# Designing a minibinder for a bacterial TPR repeat protein

Our target is a bacterial TPR repeat protein.

Target sequence: MSMLRIPAGLLAVALLAGTPAFADMNDSTEAAPSAPDLSRELKTARGQIEQQRYAEAITTLKAAEQKDPTNANVHNWLGYSYRKSGNLDAAFRSYGTALKLDPKHKGAHEYIGEAYLMARQPDKAREHLVALKSICGTGCEEYRDLEQAIAAYKP

Starting binder: MLSPEQEEFLRELREAVAGKSPEEAPRALRRAYRQLQRENPGPLSEEELDGYIEAVVQVLEEQQ

Folding the sequences together gives this model.
Amino acid sequence: MSMLRIPAGLLAVALLAGTPAFADMNDSTEAAPSAPDLSRELKTARGQIEQQRYAEAITTLKAAEQKDPTNANVHNWLGYSYRKSGNLDAAFRSYGTALKLDPKHKGAHEYIGEAYLMARQPDKAREHLVALKSICGTGCEEYRDLEQAIAAYKP
Amino acid sequence: MLSPEQEEFLRELREAVAGKSPEEAPRALRRAYRQLQRENPGPLSEEELDGYIEAVVQVLEEQQ
């Protein structure tokens, strides 16, 4: 049995030959994360907004957009920051993007509705109130906040 | 509030478009959507998918 005289070399070769399949499976299980977590960036932008630092919030949110172009929350807060800084055209574009990425985004419906009131278009704001009723009912905060804003609107 | 399944659906769409050019994104997103909708209905209708793709393409074009 001459094969027994080279057992160490045979075992080493067999072990090395067997590992490529496991390495391939391990590589597939370690595939890069699907996309960056933006929770830190969104929290930072929220804090900047709370301090009324809207230009800083826009800078932070633009960086977040670069990391994940599909995040509706990024565009919602861009819209909010543009509106609060007086750029209503950019606000509408940003809210529109948020609603295309997430048509049921409650915050974006509320905030675009408030932007329509600033643009003196209360009928458009009411359309978003109807959308909020369909999404979350009359008891959700976004519905009640927009309803109150519409009720306070003076033509 | 999205369910965990709806969050996964949107995450899979984001994964499908990761690293894609604006020219590549529509095909990648439609393919991923068809596969996902068969397995787990997501938060987007077929009509809403068109708007989603338009928004992604526009954002990617603005980043070039």

Every structure and effect here is a computer prediction, with no experiment to confirm it.

## The outer ends of helices 1 and 3

We begin with histidine in place of the binder's Gln63, which is predicted to disfavor binding strongly. At the end of helix 3, the glutamine hydrogen-bonds to the backbone of the target's Glu65 and rests against its Gln66. With histidine, the binder finds no reliable placement, so we have no new contacts to read. We keep the starting design as the current lead.

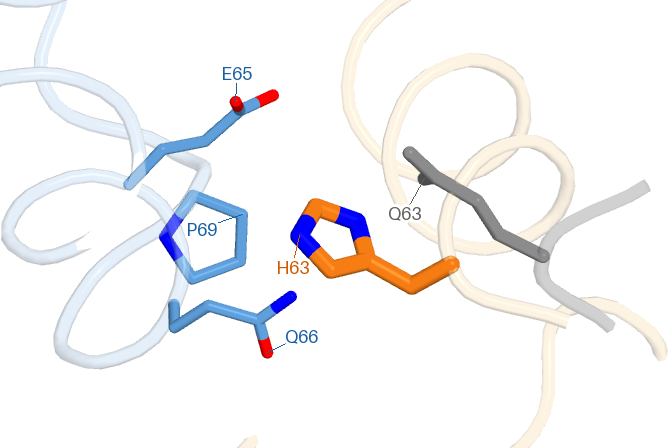
Histidine (orange) in place of the binder's Gln63 (gray), with the target's Glu65, Gln66 and Pro69 (blue). Each close-up shows one of several predicted models, with close polar atoms joined by dashes; the description keeps to bonds found in a majority of the models.

The next round pairs that same histidine with tryptophan in place of Gln6, and presumably makes the binder superior to the current lead. In helix 1, Gln6 has no stable partner. Trp6 hydrogen-bonds to the target's Asp102 and lies against its Asp102, Pro103 and Lys104, while His63 meets the target's Glu65 and Pro69 and hydrogen-bonds to Gln66.

The binder shifts, bringing Leu10 onto the target's Asp102 and Ala18 onto its Ala35. The binder's Leu44 and Glu48 leave the target's Pro103, and its Arg14 stops packing against Asp68, though their salt bridge survives. Only the tryptophan separates this variant from the previous one, so it earns the credit, probably by anchoring helix 1 with its broad ring. We carry both mutations forward.

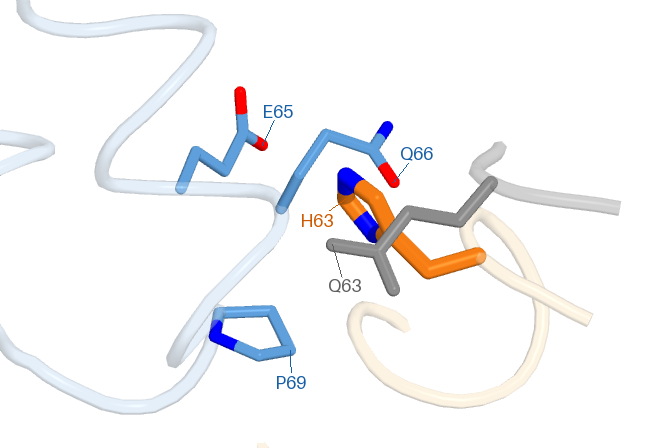
Histidine in place of the binder's Gln63, beside the target's Glu65, Gln66 and Pro69.

## The middle of helix 1

For lysine in place of the binder's Arg14, the prediction is severely impaired binding. The arginine forms a salt bridge with the target's Asp68 and leans on its Asn71. Lysine keeps the bridge but loses Asn71. Positive charge alone seems insufficient, perhaps because arginine's longer reach and flat guanidinium group also matter.

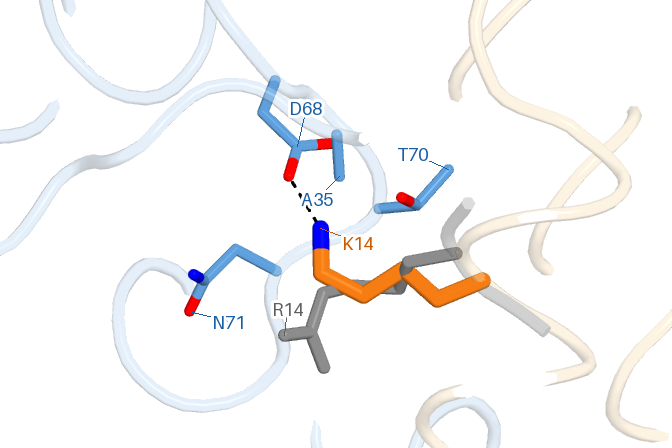
Lysine in place of the binder's Arg14, with the target's Asp68, Thr70 and Asn71.

Now tyrosine in place of Arg14: predicted binding is far down against the current lead. No dependable arrangement of the complex emerges. Tyrosine offers a flat surface, but it has no positive charge to pair with the target's Asp68.

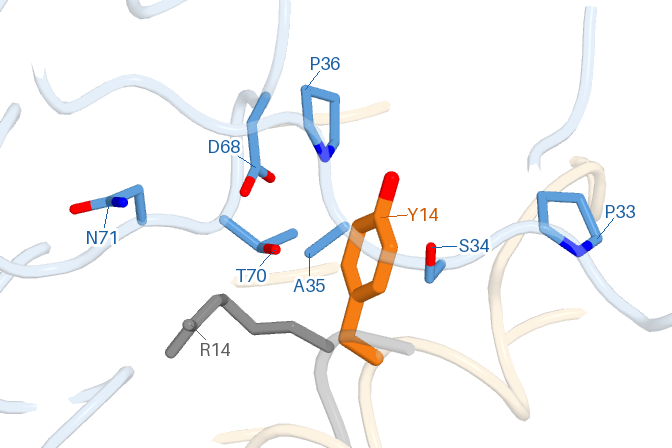
Tyrosine in place of the binder's Arg14, near the target's Ala35, Asp68 and Asn71.

Methionine in place of Arg14 is also expected to disfavor binding heavily. This side chain is long and flexible but uncharged, and again the binder's position is uncertain. Together, these rounds suggest that the site needs both arginine's charge and its shape. Arg14 stays.

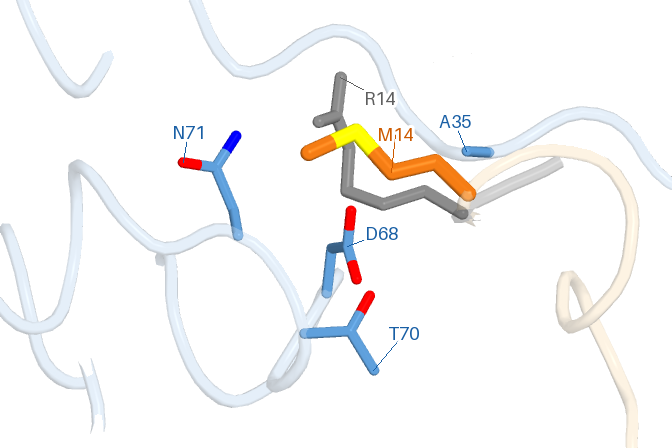
Methionine in place of the binder's Arg14, overlaid on the earlier pose with the target's Asp68, Thr70 and Asn71.

## Helix 3, the loops and the N-terminal region

Serine in place of Tyr52, together with glutamine in place of Val59, presumably makes the binder far inferior to the current lead. Both sit in helix 3, where the tyrosine covers the target's Leu101 and the valine fits against its Pro69 and Thr70. The variant has no trustworthy pose. Trading nonpolar surface for polar groups may be the cause, but we cannot divide the blame between the two mutations.

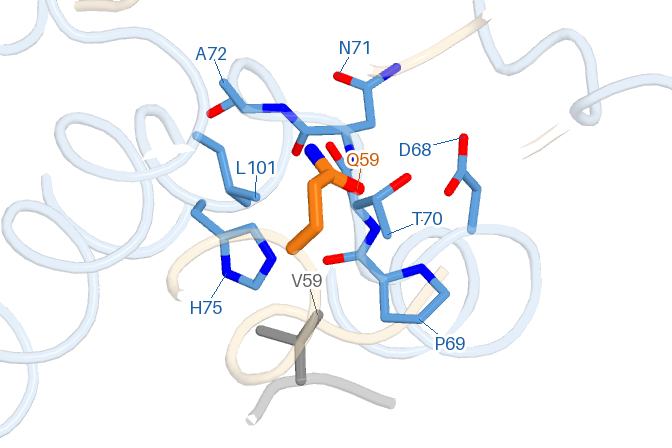
Glutamine in place of the binder's Val59, overlaid on the earlier pose with the target's Pro69, Thr70 and Leu101.

For aspartate in place of the binder's Met1, the prediction is essentially unaltered binding. The methionine, at the tip of the chain, makes no lasting contact, and the aspartate only grazes the target's Ile135 and Cys136. Elsewhere, the binder's Ala18 leaves the target's Ala35. This tip appears to contribute little, and we retain methionine.

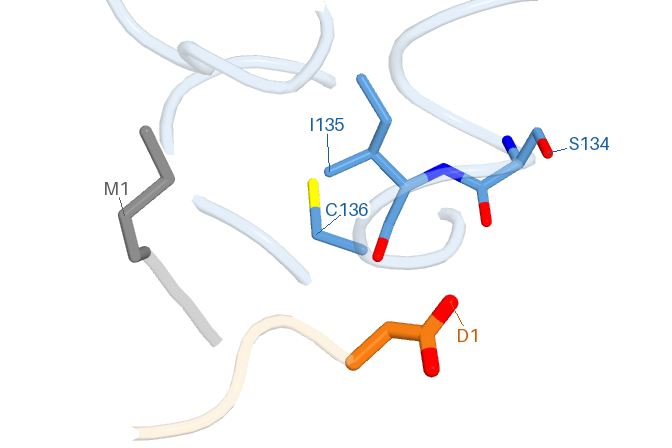
Aspartate in place of the binder's Met1, near the target's Ile135 and Cys136, with the old binder overlaid on the new pose.

Next, lysine in place of the binder's Ala18: computed binding is sharply down. In the loop after helix 1, the alanine nestles against the target's Pro33, Ser34 and Ala35. Lysine merely brushes Ser34, the binder moves, and its Glu15 stops packing on that serine. A long, charged side chain probably cannot settle as closely as a methyl group does. We keep alanine.

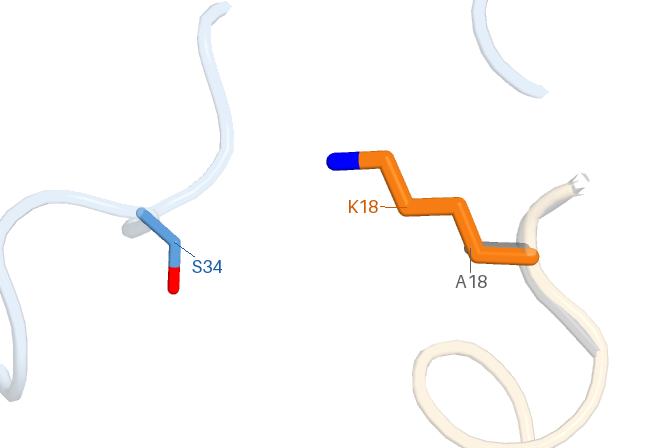
Lysine in place of the binder's Ala18, near the target's Ser34, with the old binder overlaid on the new pose.

Applied to the current lead, tyrosine in place of Trp6 is predicted to be roughly neutral for binding. Like tryptophan, it hydrogen-bonds to the target's Asp102 and lies against Asp102 and Lys104. It gives up Pro103 but adds a hydrogen bond to the Lys104 backbone. Meanwhile, the binder's Glu48 reaches the target's Pro103, its Glu54 forms a salt bridge with Lys100, and its Ala18 loses Ala35. Either aromatic hydrogen-bond donor seems to serve, and Trp6 remains.

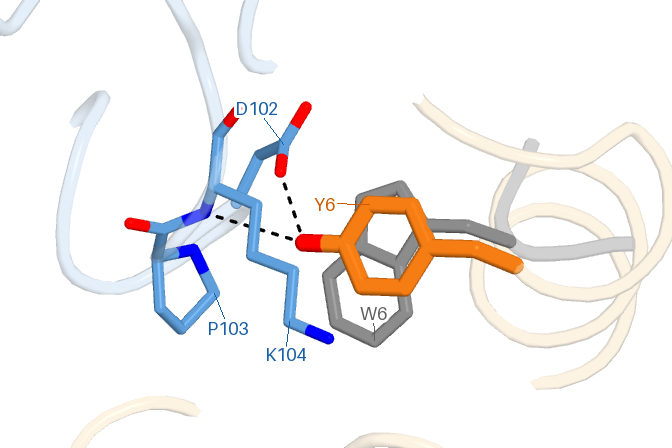
Tyrosine in place of the binder's Trp6, with the target's Asp102, Pro103 and Lys104.

Tyrosine in place of Leu2, combined with aspartate in place of Ala18, presumably leaves the binder inferior to the current lead. In the N-terminal loop, Leu2 only skims the target's Lys106 and Ile135, whereas Tyr2 rests on its Lys104. The binder's Asp18 holds the target's Ala35 but loses Pro33 and Ser34, and the pose changes. That would fit a preference for a small, neutral residue at position 18, although this round cannot separate the two effects.

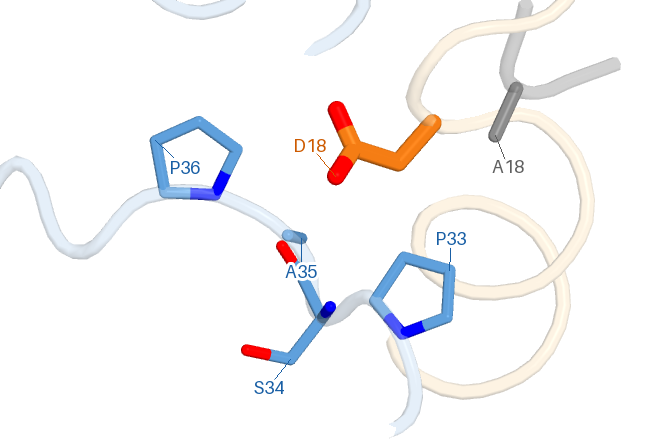
Aspartate in place of the binder's Ala18, beside the target's Pro33, Ser34 and Ala35.

For serine in place of Leu2 plus glutamate in place of Arg31, the prediction is improved binding. The serine trades leucine's faint contacts for equally faint ones with the target's Lys104 and Lys106. The binder's position 31, in helix 2, has no steady partner with either charge. The contacts do not explain the gain, and neither mutation is tested alone. Both join the current lead.

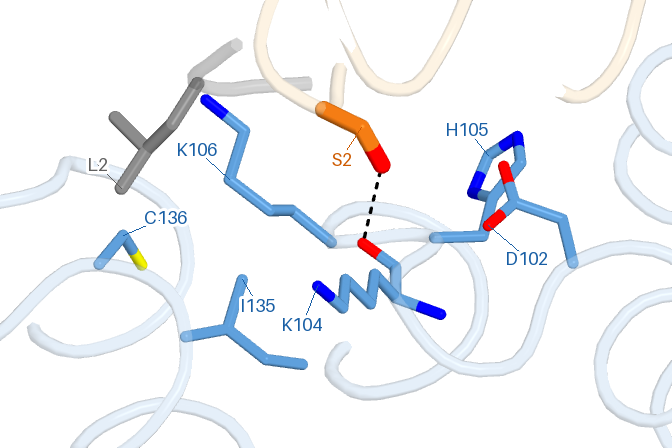
Serine in place of the binder's Leu2, near the target's Lys104, Lys106 and Ile135.

## The binding face of helix 3

Now asparagine in place of the binder's Val59: predicted binding falls far below the current lead. Valine packs against the target's Pro69 and Thr70. Asparagine keeps Pro69 and loses Thr70, while adding hydrogen bonds to the Pro69 backbone and to the target's His75.

The binder also repositions. Its Leu44 and Glu48 reach the target's Pro103, and its Glu54 pairs with Lys100. However, its Arg14 loses the salt bridge to the target's Asp68, and its Glu15 loses both the packing on Ser34 and a hydrogen bond to the Ala35 backbone. The new bonds apparently cannot repay what helix 1 gives up, so we keep valine.

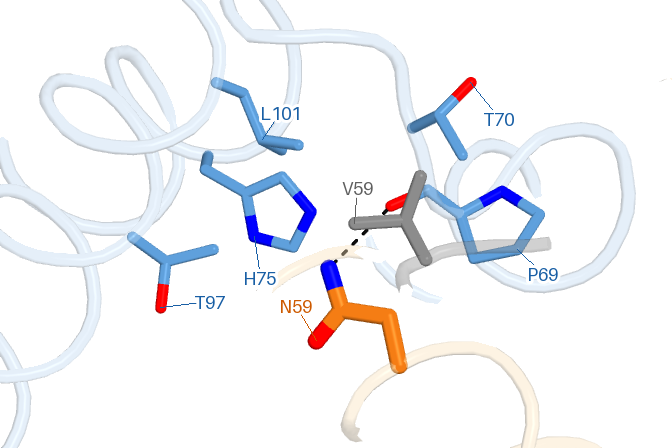
Asparagine in place of the binder's Val59, with the target's Pro69, Thr70 and His75.

Tryptophan in place of the binder's Tyr52 is expected to disfavor binding. Tyrosine's packing on the target's Leu101 gives way to a hydrogen bond with that residue's backbone. As the pose adjusts, the binder's Val59 exchanges the target's Thr70 for Leu101, and its Leu60 takes up Thr70. The larger ring may disturb the seating of helix 3. Tyr52 stays.

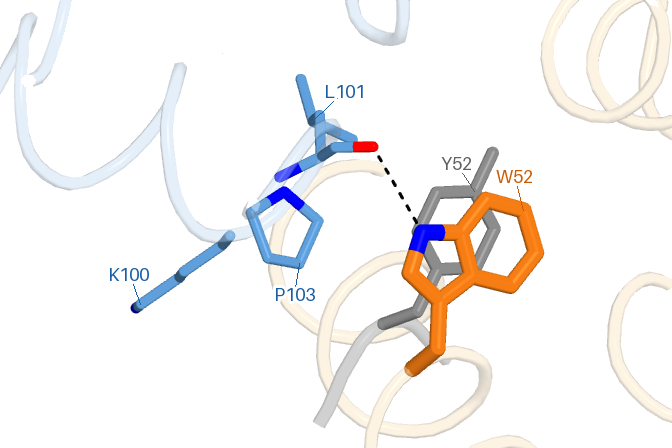
Tryptophan in place of the binder's Tyr52, beside the target's Lys100, Leu101 and Pro103.

## Along helix 1

Glutamine in place of the binder's Glu12 presumably makes it superior to the current lead. The mutation removes a negative charge from helix 1, but neither side chain holds a consistent contact with the target, so the contacts offer no explanation. We carry Gln12 forward.

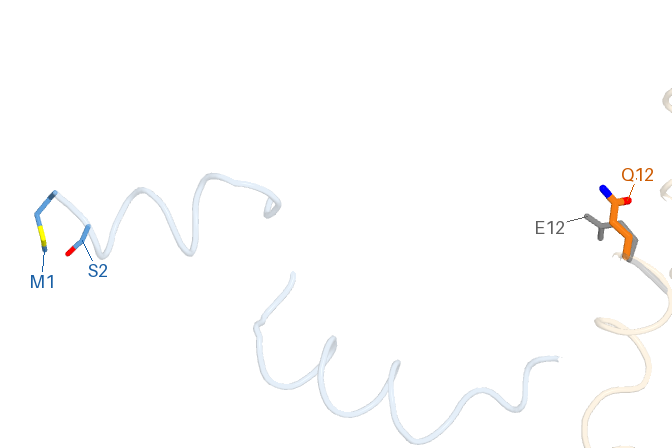
Glutamine in place of the binder's Glu12, with the target's Met1 and Ser2.

For alanine in place of the binder's Val17, the prediction is impaired binding. Near the end of helix 1, valine lightly touches the target's Thr70. Alanine loses that touch, and the pose shifts. So faint a contact hardly accounts for the result; valine may also support the binder's own packing. We retain it.

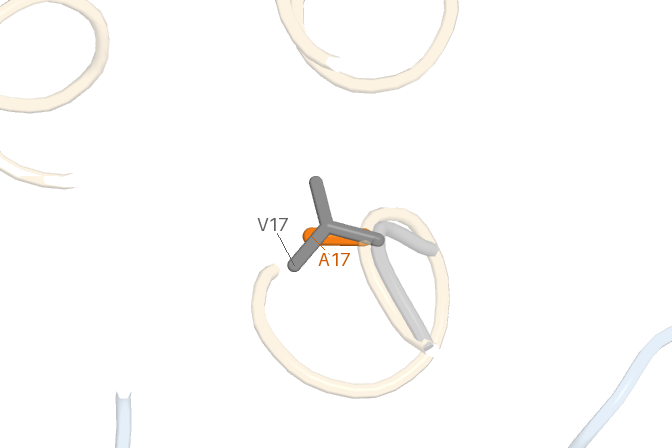
Alanine in place of the binder's Val17, with the old binder overlaid on the new pose and no target residue close enough to draw.

Then glutamate in place of Trp6 with threonine in place of Arg14: computed binding is far down against the current lead. The binder loses the ring that covers the target's Asp102 through Lys104, and also the side chain that pairs with its Asp68 and touches Thr70 and Asn71. No reliable pose results. Glutamate could be repelled by Asp102, and threonine is short and uncharged, so either might contribute. We adopt neither.

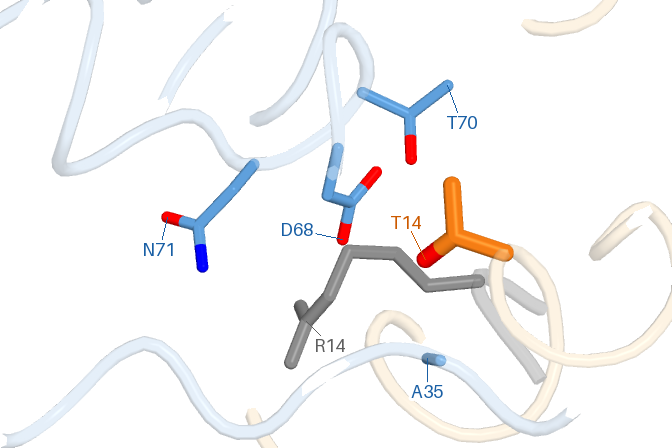
Threonine in place of the binder's Arg14, overlaid on the earlier pose with the target's Asp68, Thr70 and Asn71.

## What this target wants

The best design carries Ser2, Trp6, Gln12, Glu31 and His63. It is predicted to bind far better than the starting design, with a confidently modelled interface.

Final binder: MSSPEWEEFLRQLREAVAGKSPEEAPRALREAYRQLQRENPGPLSEEELDGYIEAVVQVLEEHQ

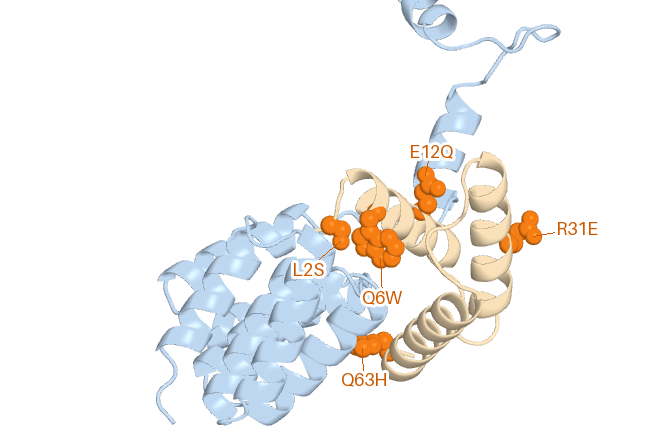
The final complex, with the target in pale blue, the binder in pale orange and the side chains that differ from the start as orange spheres.

On the binder's helix 1, the predictions favor an aromatic hydrogen-bond donor at position 6, tryptophan or tyrosine, against the target's Asp102 loop, which the binder's Leu10 also touches. They favor arginine specifically at position 14, opposite the target's Asp68, and valine over alanine at 17. The binder's Glu15 and small Ala18 meet the target around Ser34.

On helix 3, they favor tyrosine at 52 against the target's Leu101 and compact, nonpolar valine at 59 against its Pro69 and Thr70. The binder's Ala55 rests on the target's Lys100. Its His63 meets the target's Glu65, Gln66 and Pro69, though histidine is never shown to help by itself. Gln12 and the Ser2–Glu31 pair are favored for reasons the contacts leave open.

The predictions argue against replacing Arg14 even with lysine, putting a long, charged residue at 18, enlarging the ring at 52, or making 59 polar. An added hydrogen bond appears to be a poor bargain here when it displaces the contacts that already hold the binder in place.